Interviewer: The starting design is a 63-residue minibinder with this sequence: MSEEEYAYEEAKAVFLEVLEIVKEEFGEEEYKRSKDLYEKLKNKPPEVFFREFLALLEYLRNR

Its target is a thioredoxin-like protein from Solirubrobacter pauli, or possibly one domain of it: MRGDGRLVIVYGDYECPFCAVLDQRLAELDVRVCFRHFPVRSSHPRAWPAACAAEAAAEQGAFWPMHDALFADQGRLEDPHLWSRAESLGLDVEAFDAARRSAAVLARVKASFRAGVSCGVVTTPSAFLDGVLHPGRDVLAALGT

How does the binder sit?

Designer: Every structure and binding outcome here is computed, not measured. Binder helix 1 makes most of the contacts. At one end, its E3 and Y6 lie against target F18. In the middle, its E10 and V14 meet target V40, and its E17 hydrogen-bonds to the backbone of target R41 and S42. Farther along, its V18 and I21 rest on the target helix carrying F113, R114 and V117, while its E24 and E25 form salt bridges with that arginine. From binder helix 3, F50, F53 and L54 gather around target V122.

Interviewer: Each round makes swaps in the binder and compares the result with the best design so far, the reference. What does E25D do?

Designer: It comes out ahead in the prediction and becomes the reference. Aspartate keeps the salt bridge to target R114 with a side chain one carbon shorter, so it may give up less freedom on pairing. Elsewhere, binder E17 gains a hydrogen bond to target S42 and binder A7 stops packing against target T123, so the cause need not be local.

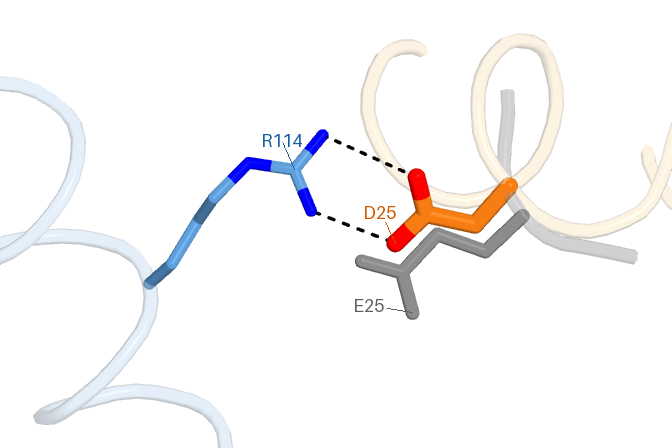
E25D beside target R114, with the old side chain gray, the new one orange and the target's residues blue. Here and below, any dashes link polar atoms that lie close in one sampled model; the text goes by what most predictions agree on, which may be fewer bonds.

Interviewer: And E10V, in helix 1?

Designer: That design is expected to be a stronger binder, so V10 is carried forward. The glutamate hydrogen-bonds to target T124 but sits near another negative charge, target D13. Valine gives up the T124 contacts and still packs against target V40 and T123, while binder A7 gains a backbone hydrogen bond to that T123. Removing the repulsion plausibly outweighs the lost bonds.

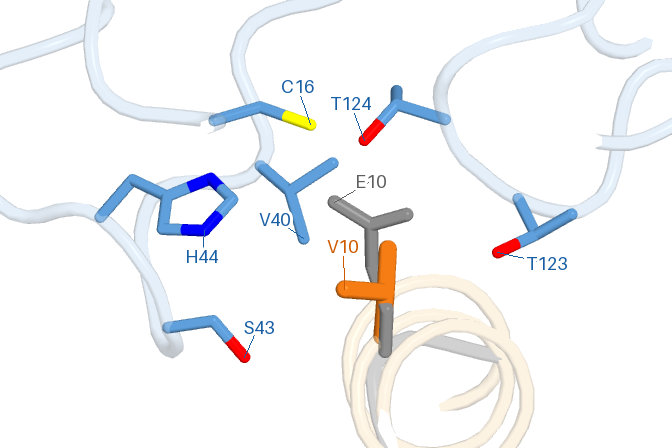
E10V among target V40, H44, T123 and T124.

Interviewer: How does I21L+L54Q+L57A fare?

Designer: It comes out far behind in the prediction and is dropped. Leucine at 21 keeps the contacts with target F113 and R114. On helix 3, glutamine at 54 still meets target V122 but loses G120, and alanine at 57 hardly reaches target V117, where leucine rests. Thinner hydrophobic cover is a likely cause, though no single swap can be blamed.

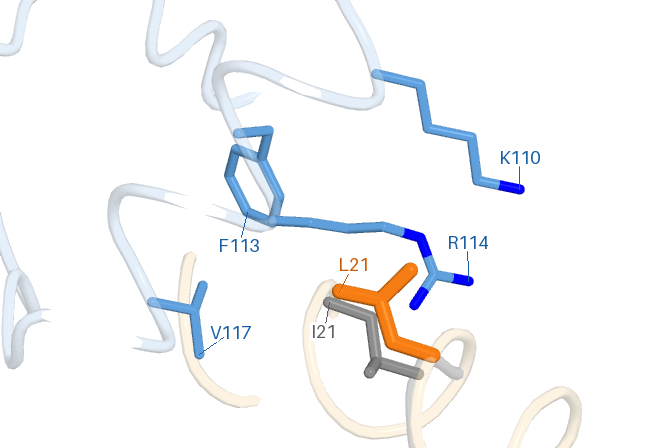
I21L with target K110, F113, R114 and V117.

Interviewer: What about A11G?

Designer: It is predicted to be neutral, and the reference stands. This helix 1 alanine only grazes target V122 and T123, as does glycine, so its methyl group seems to add little.

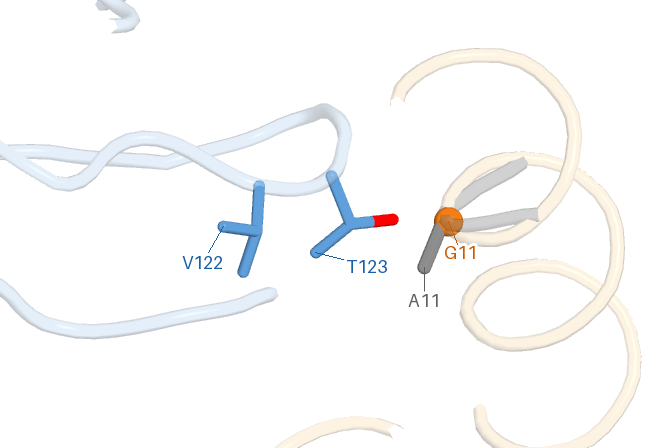
A11G near target V122 and T123.

Interviewer: What happens with E3D+V10I+F50M?

Designer: The set is computed to be unfavorable and is not kept. Aspartate at 3 retains the salt bridge to target R137 but loses the packing and backbone hydrogen bond there. Isoleucine at 10 touches target V40 and T123 just as valine does, and methionine at 50 takes over the ring's contact with target V122. With most partners unchanged, the contacts don't single out a cause.

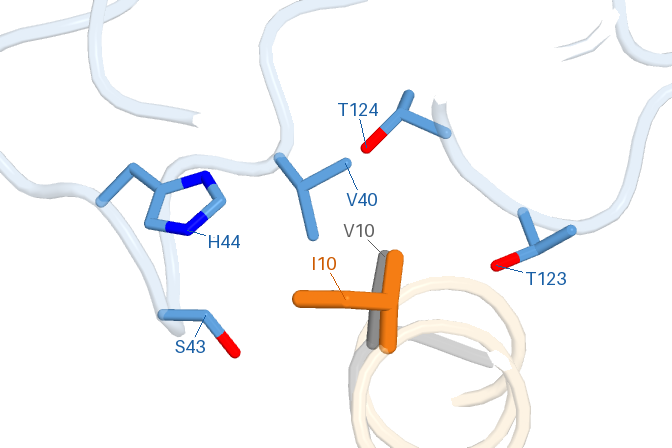
V10I among target V40, H44, T123 and T124.

Interviewer: And E4D, near the start of helix 1?

Designer: The prediction is essentially unchanged, so E4 stays. Neither acid holds a steady contact with the target in this design, leaving chain length little to affect.

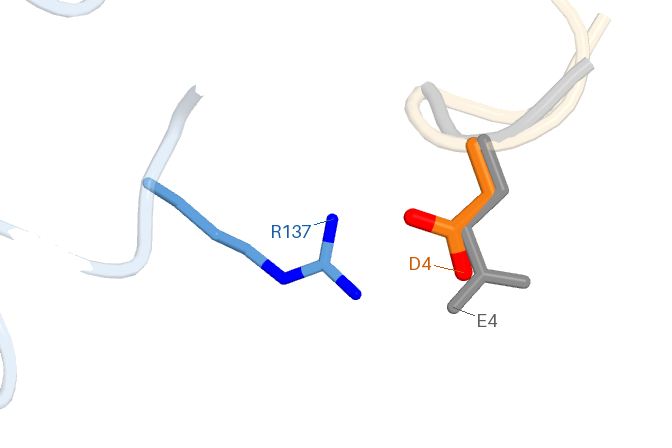
E4D shown with target R137.

Interviewer: What does A11F do?

Designer: It is predicted to be strongly deleterious, and alanine remains. The ring packs against target V122, which alanine only brushes, but binder F50 and L54 lose their hold on that valine, and binder L57 loses target V117. The bulky ring probably wedges helix 3 away. Given the glycine result, this position appears to need something small.

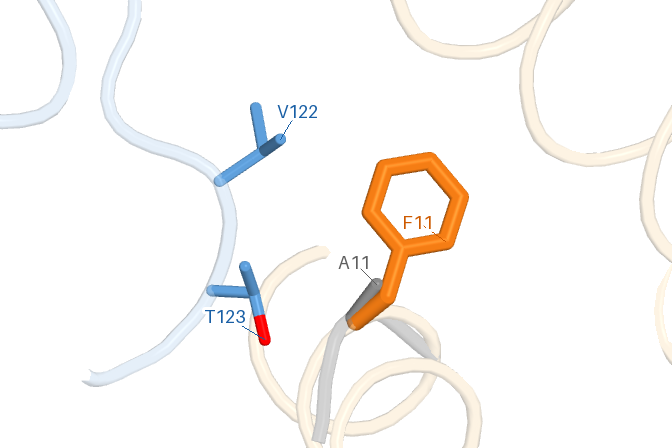
A11F beside target V122 and T123.

Interviewer: How about E9Y?

Designer: It comes out level in the prediction and is not adopted in this round. Tyrosine lies against target S43, which the glutamate scarcely reaches. Along the same helix, binder A13 gains packing and binder E17 a hydrogen bond, both with target S42. Extra contacts do not guarantee a predicted gain.

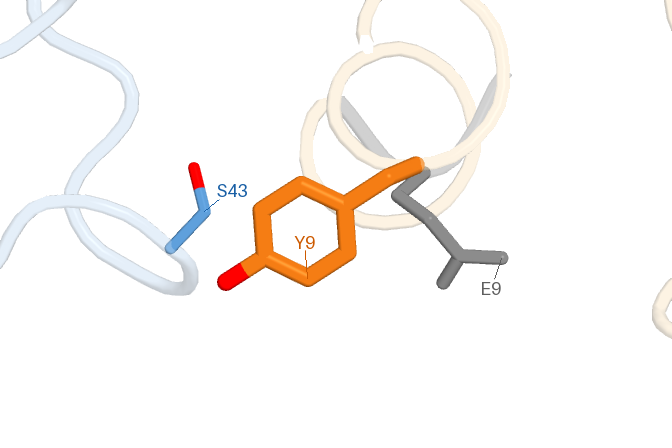
E9Y next to target S43.

Interviewer: And E3Q?

Designer: This swap is predicted to be neutral, leaving the reference as it is. Glutamine still packs against target F18 and R137, without the glutamate's salt bridge or backbone hydrogen bond to the arginine. That suggests the charge at position 3 is dispensable.

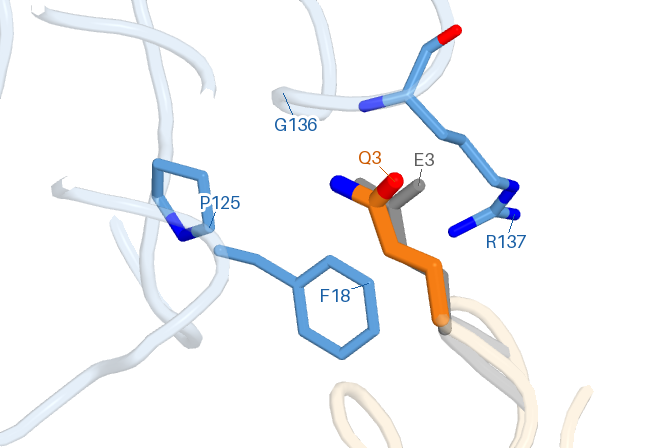
E3Q with target F18, P125, G136 and R137.

Interviewer: Over on helix 3, what comes of F50H?

Designer: The variant is expected to be a weaker binder, so F50 stays. Phenylalanine sits against target V122, whereas histidine makes only glancing contact. A smaller, more polar ring is probably a poorer cover for valine's methyl groups.

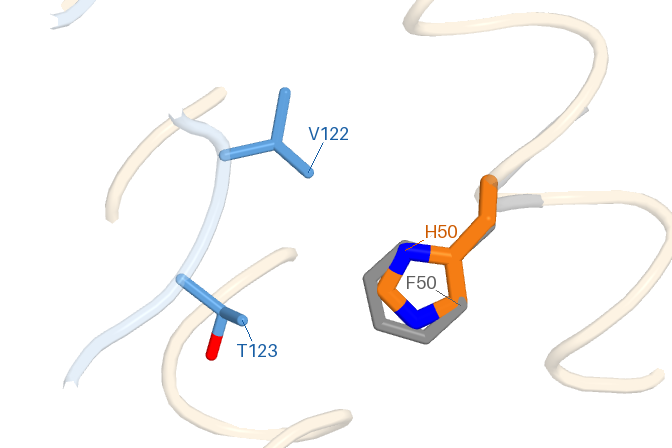
F50H near target V122 and T123.

Interviewer: What about E3M+E9Y+E17D?

Designer: Together they are computed to be favorable, and all three enter the reference. Methionine at 3 keeps the packing against target F18 and R137 without the polar bonds, and binder E4 now forms a salt bridge to that arginine. Tyrosine at 9 settles against target S43. Aspartate at 17 loses the salt bridge to target R41, keeps the backbone hydrogen bonds to target R41 and S42, and adds a bond to the serine itself. Since E9Y alone is neutral, the gain presumably involves the other swaps or the combination.

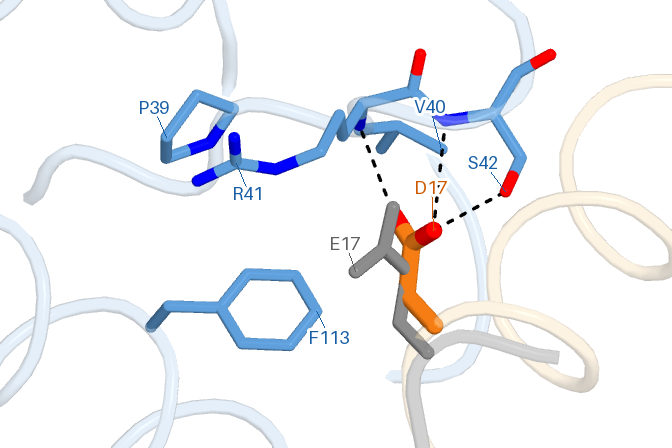
E17D among target P39, V40, R41, S42 and F113.

Interviewer: How does S2D+V14M+F50L compare with that?

Designer: It is expected to be a much weaker binder and is discarded. Position 2, in the opening loop, only skims target F18 either way. Methionine at 14 keeps target F38 and V122 but trades V40 for V117 and V121. Leucine at 50 largely loses the ring's packing against target V122 and T123. That echoes F50H, although the longer side chain at 14 may also disturb the fit.

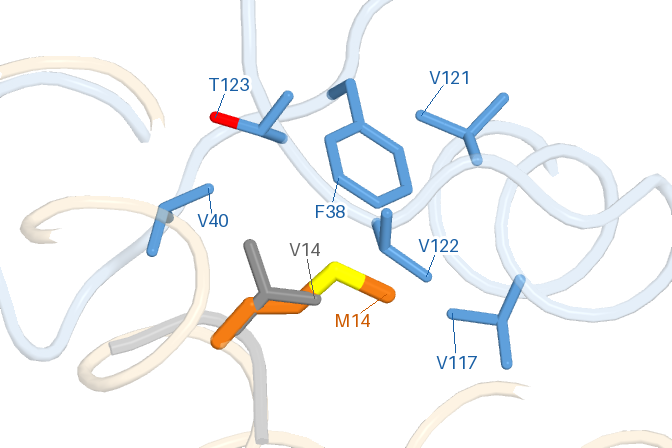
V14M amid target F38, V40, V117, V121 and V122.

Interviewer: And V10S+L16I+D17S, all in helix 1?

Designer: That combination comes out behind in the prediction, so the reference holds. Serine at 10 hydrogen-bonds to target T124 but lets go of V40. Isoleucine at 16 keeps the contact with target S42. Serine at 17 still bonds to target S42 but loses R41, and binder Y9 and A13 lose their packing on the same target loop. The new hydrogen bonds apparently fail to repay these losses, though the swaps can't be separated.

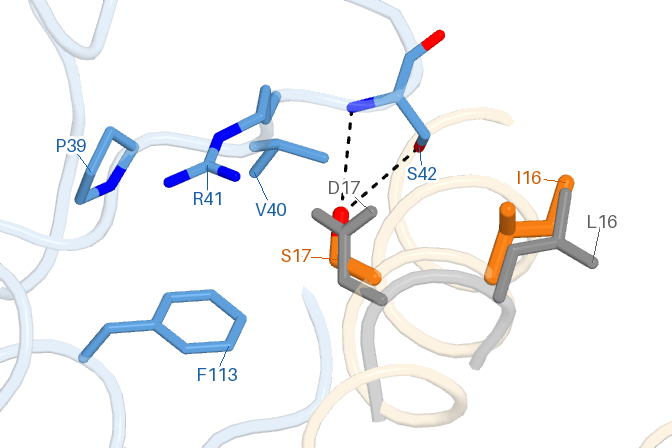
D17S and L16I with target V40, R41, S42 and F113.

Interviewer: What does E4Y do?

Designer: It makes no clear difference to the prediction and is not kept. Tyrosine loses the glutamate's packing and salt bridge with target R137 and finds no steady partner. That ion pair may be worth little, as is common where water competes for the charges.

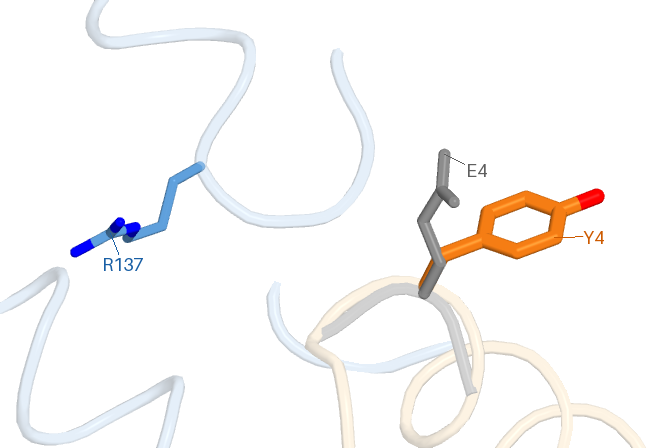
E4Y shown with target R137.

Interviewer: What about L16G?

Designer: It is predicted to be deleterious, so leucine stays. Leucine leans on target S42, which glycine hardly touches. Glycine also tends to destabilize helices, so the cost could come from lost packing, a looser helix 1, or both.

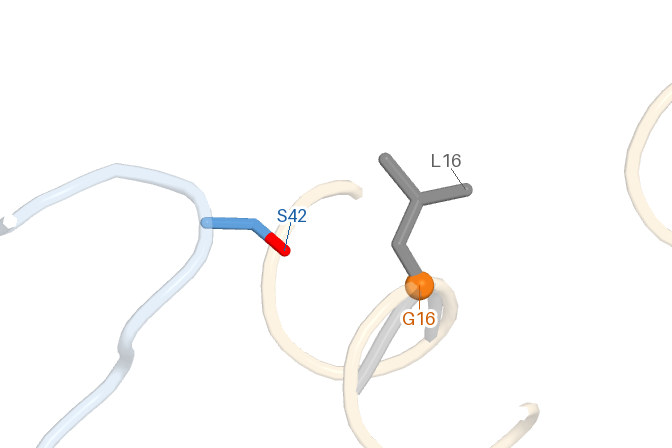
L16G beside target S42.

Interviewer: And E24D, toward the end of helix 1?

Designer: The two designs come out about even in the prediction, and E24 remains. Glutamate forms salt bridges with target K110 and R114, while aspartate only just reaches the arginine. Those bridges seem expendable, perhaps because binder D25 still pairs with target R114.

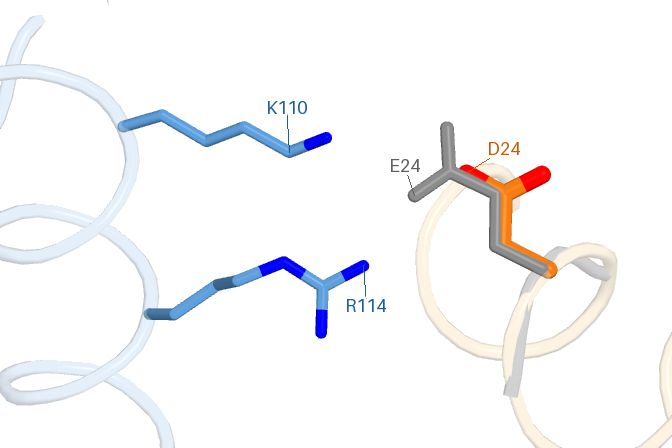
E24D near target K110 and R114.

Interviewer: How does E4F fare?

Designer: It is computed to be neutral, with no change of reference. Like tyrosine, phenylalanine gives up target R137 and makes no lasting contact, which again suggests that position 4 is tolerant.

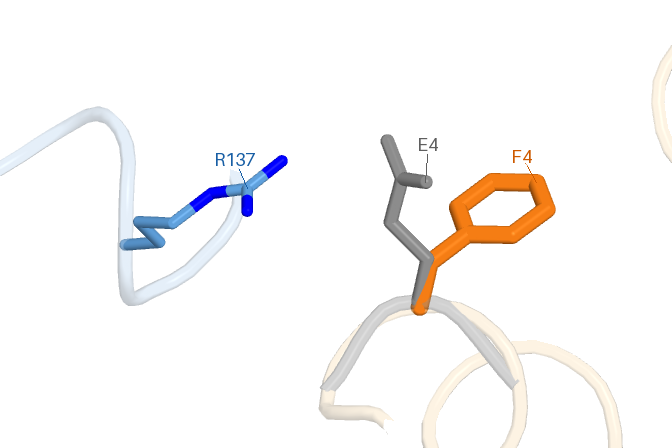
E4F shown with target R137.

Interviewer: What happens with A13G?

Designer: Predicted binding stays about the same, and alanine is retained. Its packing against target S42 and S43 fades to light contact, while binder Y6 gains packing on target H44 and binder Y9 a hydrogen bond to the backbone of target S43. These may compensate. Evidently the predictions don't penalize every glycine in helix 1.

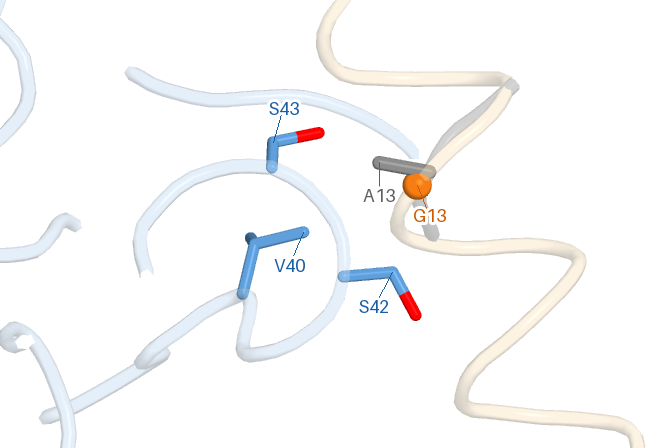
A13G near target V40, S42 and S43.

Interviewer: And E4K+V10Q+V14L?

Designer: The trio is computed to be unfavorable and is set aside. Lysine at 4 loses target R137. Glutamine at 10 keeps target V40 but exchanges packing on T123 for hydrogen bonds to target S43, H44 and T124. Leucine at 14 adds target F113 to valine's contacts, while binder L57 loses target V117. Burying a polar group, crowding helix 3, or placing a positive charge near the arginine could each contribute.

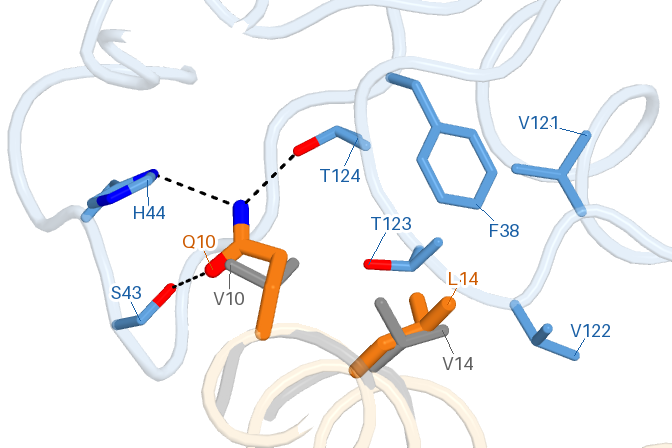
V10Q and V14L among target F38, S43, H44, V122, T123 and T124.

Interviewer: Which design is best overall?

Designer: The one carrying E3M+E9Y+E10V+E17D+E25D. It is expected to be a much stronger binder than the start, and its interface is modelled with confidence. Its sequence is: MSMEEYAYYVAKAVFLDVLEIVKEDFGEEEYKRSKDLYEKLKNKPPEVFFREFLALLEYLRNR

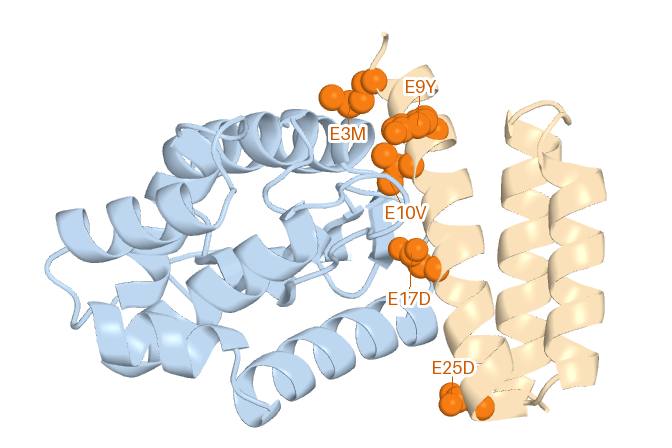
The whole final complex, with the target pale blue, the binder pale orange and the side chains that differ from the start as orange spheres.

Interviewer: So what does this target want from a binder?

Designer: The predictions favor a closely fitted hydrophobic center over target F38, V40, V117, V122 and T123. On the binder, that means compact valines at 10 and 14, a small residue at 11, phenylalanine at 50, and nonpolar support from F53, L54 and L57. Single swaps back the choices at 10, 11 and 50; the rest are inferred from contacts or combined swaps.

Around that center, they favor leucine at 16 against target S42 and aspartate at 25 facing target R114. Methionine at 3, tyrosine at 9 and aspartate at 17 are favored as a set, with the aspartate bonding to the backbone of target R41 and S42. Binder positions 4, 13 and 24 tolerate the swaps tried.

The predictions argue against bulk at binder position 11, glycine at 16, an acid at 10 beside target D13, and thinning the hydrophobic face of helix 3. Preserving the central packing appears to count for more than adding hydrogen bonds there or keeping every salt bridge at the rim.